The binder covers a largely nonpolar surface on a lysozyme from Pseudomonadota. A helix near the target's N-terminus, rich in valine, methionine and alanine, forms the center of this surface, and helices from later in the chain add charged and polar side chains around it. All structures and binding effects described here come from computation, not from experiment.

Target sequence: MASRIKTSVVIGMVATALISGAEGLRTQAYKDPVGIPTICFGETRGVKIGDTATREQCRAMLDGRLVEISAAIDRCLVTAVPDMSYAALLSLAYNIGSGAFCASTLVKKANAGDVAGACEEILRWDKAGGVALPGLTRRRGDEHDLCRQGLGGKPHSRGAGI

Starting binder, an 83-residue minibinder: DVKKIIKEIRKELKKKKDGEIDLSLALKFEKLQSLTGLEPKNLPEEIKKARKYFIEFFGKEKGIKIFHEMVKFFLESVEKANQ

This is the structural model for those sequences.
């Protein structure tokens, strides 16, 4: 089944920009705020402290993970959303995991036709280990703003109506 | 040859500090798409759309900088997939 990311270069570029900006690039494994071994652009799968990766390996990991996550969320997000909104949702799903994303009220609202309400649900995902983190809150804000912009304009120009 | 067209795109983008996709560069992206079979079929228009979104979301100066980095990443990914 073709995932949305394979059919839109703009989705891939924008999601990558959001994720790389939020995660930064670390070529040596480190522990995130809750102690999870992490490398590259926030990759945690199979990561152990002491691992290293080149910049090119990190980009290949991100590229592959985005394909996987896009395929997973396309099975649960069955409503059509604009490209920029999709890129924001893909960035969120990369961070929280496709399982949590697919079980979310966000997906329920989107599939019921309430994409604007789904964008608002992004803001709820600002905790790690039960604690709100300012870095997650900022990241969710960026994803929220992009999601809403995809629905018809910039935050300041939303009132134009056309 | 995929490597050759990617090298030409990189060279032209380096010269275009504002990241504008003129006819010459658009034709090179079309050739890249034709050689690789990439989806979507309107690659030059997708690249232009990405530039527009980056400028709109991040502002002109920061958006153009991010656009250049994301195109660089895209070309690296395409080149690796076609080795």
């Amino acid at each position: 089944m073709a995932s949305r990311i394979k059919t839109s270069v703009v989705i891939g570029m924008v999601a990558t920009a959001l994720i790389s900006g939020a995660e930064g690039l670390r070529t040596q494994a480190y522990k995130d705020p809750v102690g999870i071994p992490t490398i590259c652009f926030g990759e945690t799968r199979g990561v152990k402290i002491g691992d290293t990766a080149t910049r090119e390996q990190c980009r290949a990991m991100l590229d592959g993970r985005l394909v996987e996550i896009s395929a997973a969320i396309d099975r649960c997000l069955v409503t059509a959303v604009p490209d920029m909104s999709y890129a924001a949702l893909l960035s969120l799903a990369y961070n929280i995991g496709s399982g949590a994303f697919c079980a979310s009220t966000l997906v329920k609202k989107a599939n019921a036709g309430d994409v604007a309400g789904a964008c608002e649900e992004i803001l709820r995902w600002d905790k790690a280990g039960g604690v709100a983190l300012p870095g997650l809150t900022r990241r969710r804000g960026d994803e929220h703003d992009l999601c809403r912009q995809g629905l018809g304009g910039k935050p300041h120009s939303r009132g134009a109506g056309i | 040859d995929v490597k050759k067209i990617i090298k030409e795109i990189r060279k032209e983008l380096k010269k275009k500090k504002d990241g504008e996709i003129d006819l010459s560069l658009a034709l090179k992206f079309e050739k890249l798409q034709s050689l690789t079979g990439l989806e979507p079929k309107n690659l030059p228009e997708e690249i232009k759309k990405a530039r527009k979104y980056f400028i709109e979301f991040f502002g002109k100066e920061k958006g153009i900088k991010i656009f250049h980095e994301m195109v660089k990443f895209f070309l690296e990914s395409v080149e690796k997939a076609n080795q």

The binder meets the target with its third and fourth helices and the loop leading into the third. Each trial makes a change to the incumbent, the best design so far, and is judged against it.

The first trial, Met70Lys in the binder's fourth helix, is a large predicted loss. Met70 lies against Met13, Thr16 and Ala17 of the target, while the lysine variant has no reliable placement. Lysine is similarly long and flexible, but its charge is probably costly to bury on this mostly nonpolar patch.

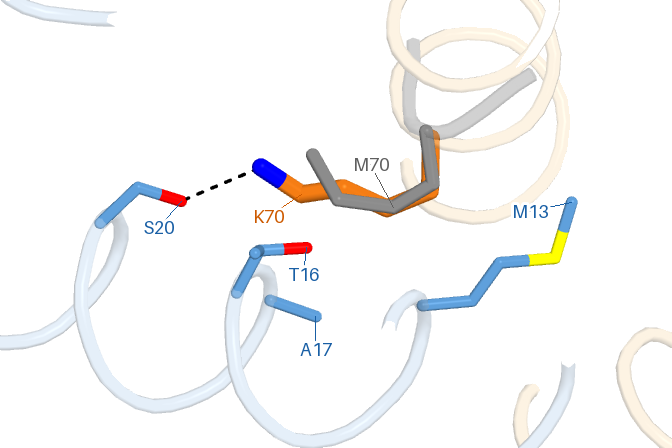
Met70Lys near target Met13, Thr16, Ala17 and Ser20, with the old side chain in gray, the new one in orange and the target's residues in blue. These views use one predicted model apiece and draw its polar contacts as dashes; the text counts only contacts that most of the models share.

Met70Tyr, at the same position, is strongly disfavored by the calculation. Again the model cannot settle on a bound arrangement. Tyrosine is uncharged, so charge cannot explain both results; the site seems to suit a slim, pliable, nonpolar chain better than a rigid ring with a hydroxyl.

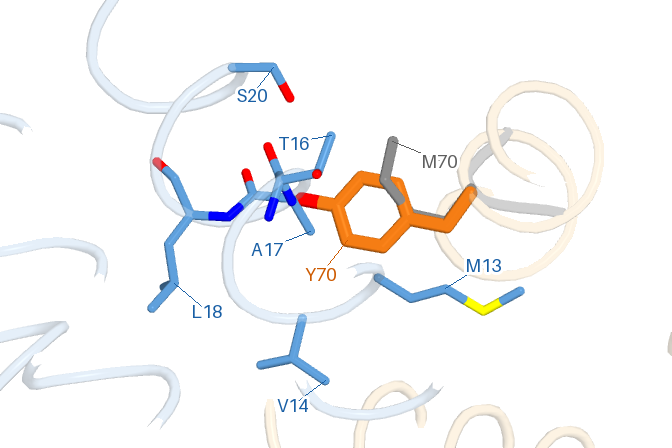
Met70Tyr, with the variant laid onto the earlier design's pose, near target Met13, Val14, Thr16, Ala17, Leu18 and Ser20.

With Phe57Lys in the third helix, the design is expected to be a much weaker binder. Phe57 rests on the target's Asp142, Asp145, Leu146 and Gln149. The aspartates might seem to invite a positive charge, but the lysine variant does not dock convincingly. The ring's broad nonpolar face probably matters more than a possible salt bridge.

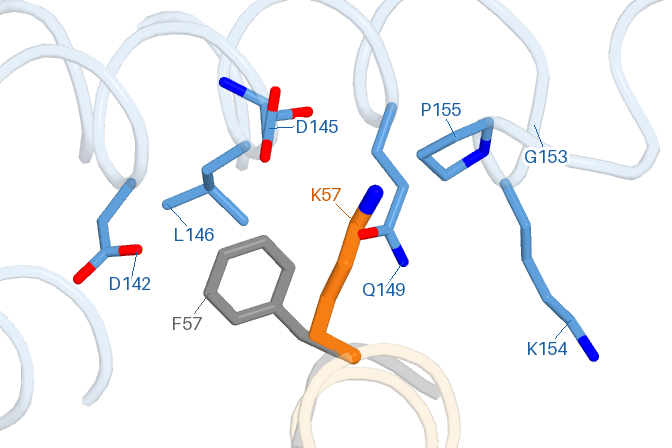
Phe57Lys, with the variant laid onto the earlier design's pose, near target Asp142, Asp145, Leu146, Gln149 and Pro155.

Next door, Glu56Gly is computed to be unfavorable. Glu56 only grazes the target's Gln149, and glycine makes no lasting contact. Elsewhere, the binder's Glu46 loses its hydrogen bond to the backbone of target Val9, and its Tyr53 comes off target Val10. Glycine may loosen the third helix, which would explain effects so far from the change.

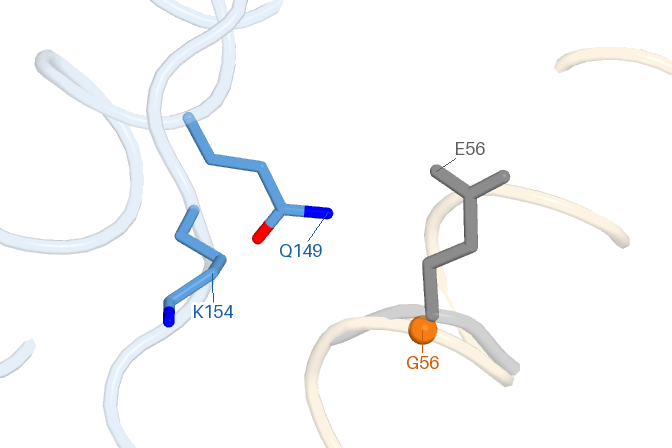
Glu56Gly beside target Gln149 and Lys154.

Glu56Tyr makes the design less likely to bind, by the model. The light touch on the target's Gln149 gives way to an uncertain complex. Since both a tiny and a bulky replacement lose, glutamate itself may be useful here, as a polar, helix-friendly residue at the rim.

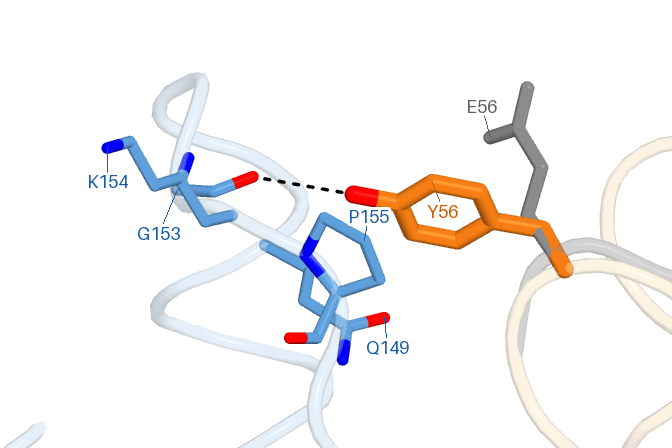
Glu56Tyr beside target Gln149, Gly153, Lys154 and Pro155.

The calculation heavily disfavors Phe54Trp, also in the third helix. Phe54 sits on the target's Met13, Val14 and Ala17, and with tryptophan no dependable binding mode emerges. The chemistry stays aromatic, so the likely problem is that the larger ring system does not fit.

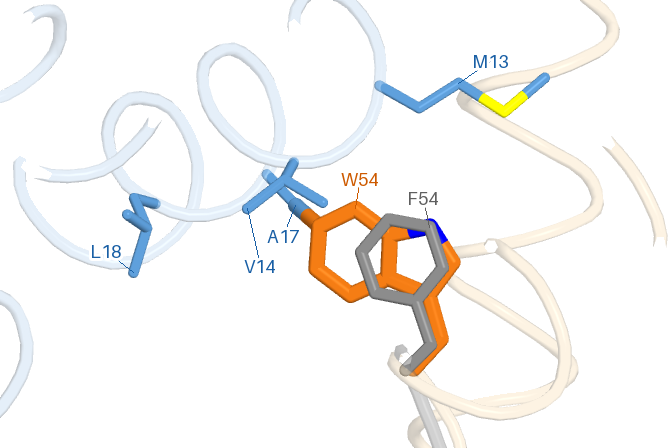
Phe54Trp against target Met13, Val14, Ala17 and Leu18.

Val71Ile, in the fourth helix, is a predicted loss. Val71 just brushes the target's Met13, and the isoleucine variant's position on the target is unclear. So faint a contact does not explain the result, though the extra carbon might crowd neighboring side chains.

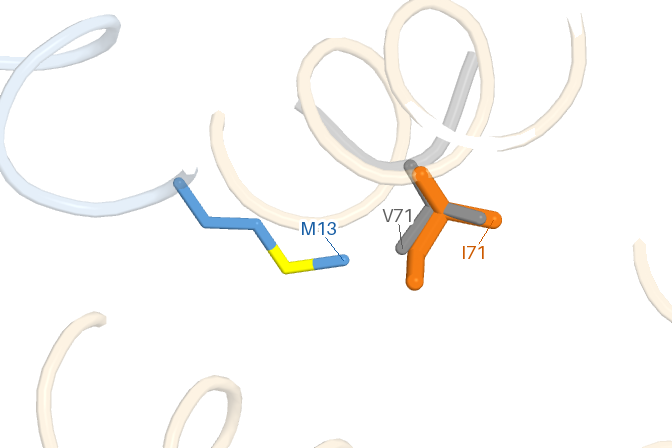
Val71Ile near target Met13.

The adjacent change Lys72Asn is favored by the calculation. Lys72 holds a positive charge close to the target's Arg55, whereas asparagine is neutral and makes no persistent contact. The binder's Glu56 gains a hydrogen bond to target Gln149, while its Glu76 loses a salt bridge to Arg55. Relief of charge repulsion plausibly outweighs that loss. The design with Asn72 becomes the incumbent.

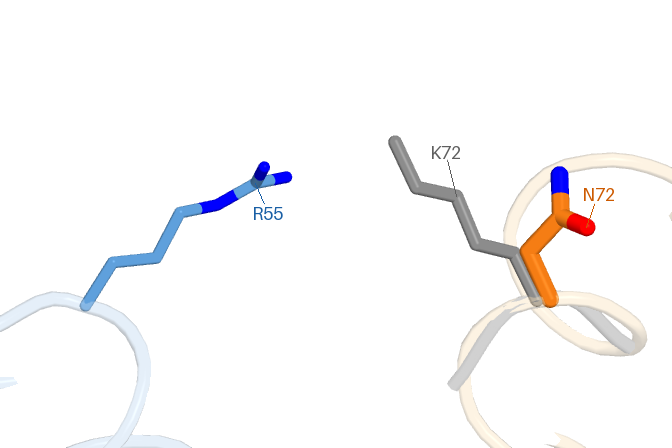
Lys72Asn near target Arg55.

Phe74Val leaves the design far less likely to bind, by the model. From the fourth helix, Phe74 covers the target's Val9 and Met13; with valine, the binder finds no convincing seat. Valine is nonpolar too, but probably too short to fill the space the ring occupies.

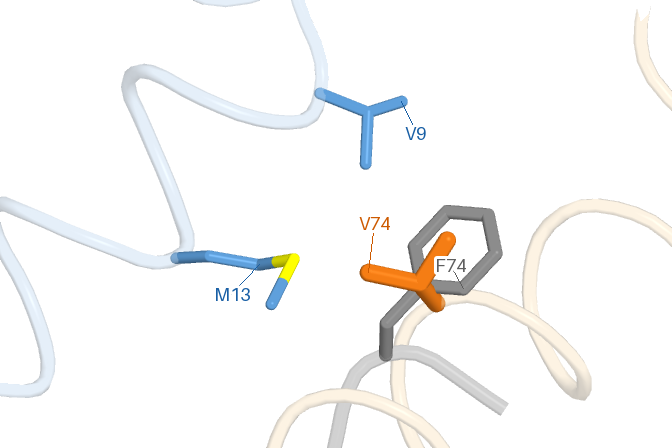
Phe74Val facing target Val9 and Met13.

Met70Lys, tried again with Asn72 in place, is computed to be highly unfavorable. Methionine's packing against the target's Met13, Thr16 and Ala17 is once more replaced by an unresolved complex. Removing a nearby positive charge does not rescue the lysine, which suggests that the difficulty lies in the site itself.

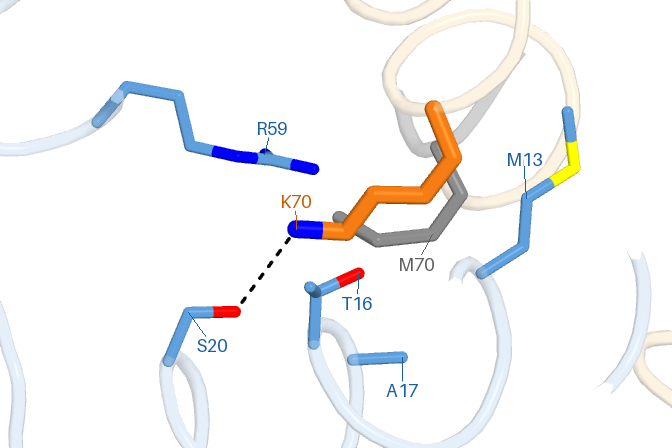
Met70Lys near target Met13, Thr16, Ala17, Ser20 and Arg59.

Lys49Tyr in the third helix brings a large predicted loss. Lys49 leans on the target's Val10, presumably through its hydrocarbon stem, and the tyrosine variant cannot be placed with confidence. Lysine can cover a nonpolar group while keeping its charged tip in water, an arrangement that a stiff ring may be unable to copy.

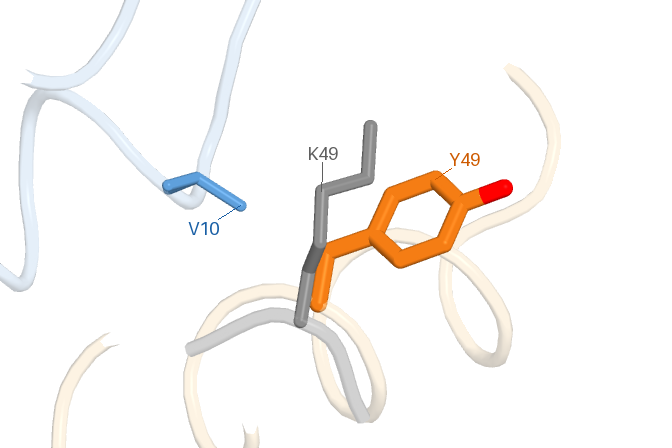
Lys49Tyr beside target Val10.

With Phe54Leu, the design is expected to be a stronger binder. Where phenylalanine spans the target's Met13, Val14 and Ala17, leucine keeps only Val14, but the binder's Ala50 and Val71 now close onto Met13. A smaller side chain seems to let its neighbors settle against the target, consistent with the poor showing of tryptophan here. Leu54 joins Asn72 in the incumbent.

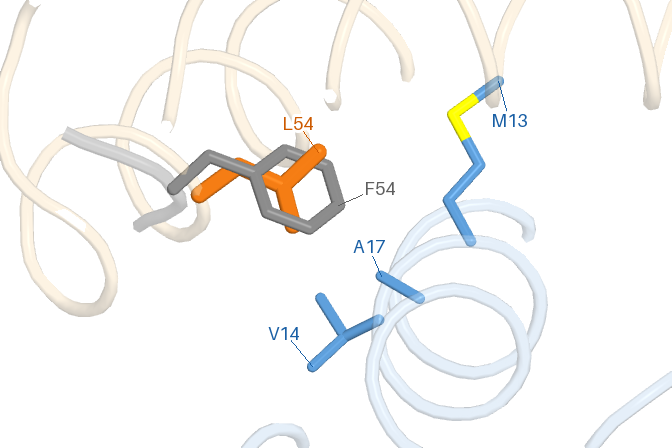
Phe54Leu against target Met13, Val14 and Ala17.

Pro40Val, in the loop before the third helix, is a predicted gain. In the incumbent, proline only skims the target's Thr7 and Val9, whereas valine nestles against Thr7 and Ser8. Its branched side chain, perhaps helped by a freer backbone, appears to fit the start of the target's helix better. Val40 is carried forward with Leu54 and Asn72.

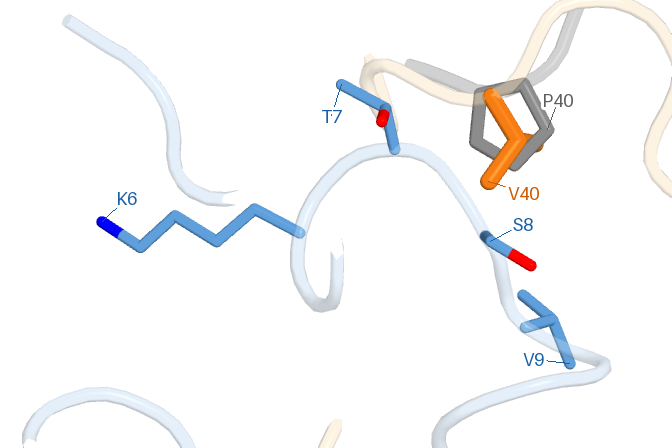
Pro40Val near target Lys6, Thr7, Ser8 and Val9.

Leu43Phe, early in the third helix, is strongly disfavored by the calculation. Both side chains contact the target's Val9, and the variant even brings the binder's Phe58 onto target Ala17. However, the binder's Val40 leaves target Ser8, and its Glu46 loses the hydrogen bonds to the backbone of Val9 and Val10. The bigger ring probably wedges this end of the interface open, at a cost that the added packing cannot repay.

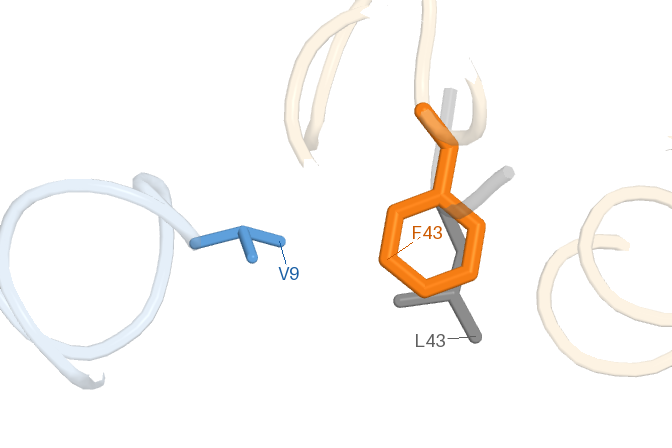
Leu43Phe against target Val9.

Glu39Gln, in the loop, leaves predicted binding about the same. Either side chain makes only glancing contact with the target's Ala2, Lys6 and Thr7, so the charge seems to matter little despite the nearby lysine. The binder's Ile47 picks up contact with target Met13 without a clear benefit, and the incumbent keeps Glu39.

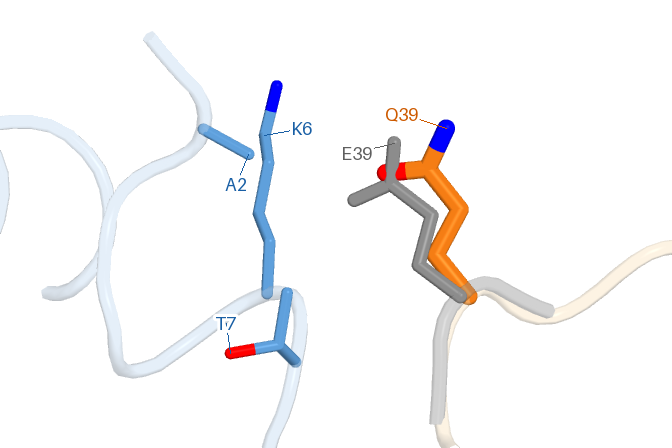
Glu39Gln near target Ala2, Lys6 and Thr7.

The best design overall carries Pro40Val, Phe54Leu and Lys72Asn. It is expected to be a much stronger binder than the starting design, and its interface is modelled with confidence.

Final binder: DVKKIIKEIRKELKKKKDGEIDLSLALKFEKLQSLTGLEVKNLPEEIKKARKYLIEFFGKEKGIKIFHEMVNFFLESVEKANQ

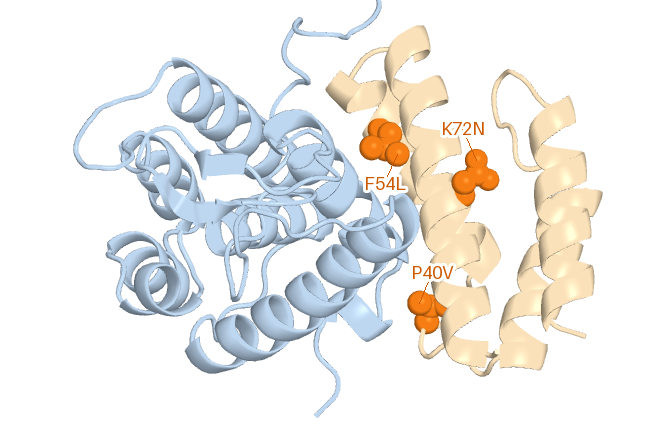
The whole final complex, with the target in pale blue, the binder in pale orange and the side chains that differ from the start as orange spheres.

On this target, the predictions favor closely fitted nonpolar side chains along the helix bearing Val9, Val10, Met13, Val14 and Ala17. In the binder, that means flexible methionine at 70, a full phenylalanine ring at 74, leucine at 43 and 54, and valine at 71, with Ala50 and Tyr53 adding to the packing. Phe57 extends the interface to the target's Leu146 and nearby aspartates, where it is preferred to lysine.

Toward the edges, the calculations favor binder Val40 against target Thr7 and Ser8, Lys49 over Val10, Glu56 beside Gln149, and neutral Asn72 in place of a lysine near Arg55. The binder's Glu46 appears worth preserving for its hydrogen bonds to target Ser8 and the backbone of Val9 and Val10, although it is never changed directly. The same caveat applies to binder Phe73 and Glu76, which both meet target Arg59.

The predictions argue against lysine at binder positions 57 and 70, glycine at 56, a small side chain at 74, and added bulk at 43, 49, 54, 56, 70 or 71. None of the larger side chains tried is computed to help, so a good fit seems to matter more on this surface than size.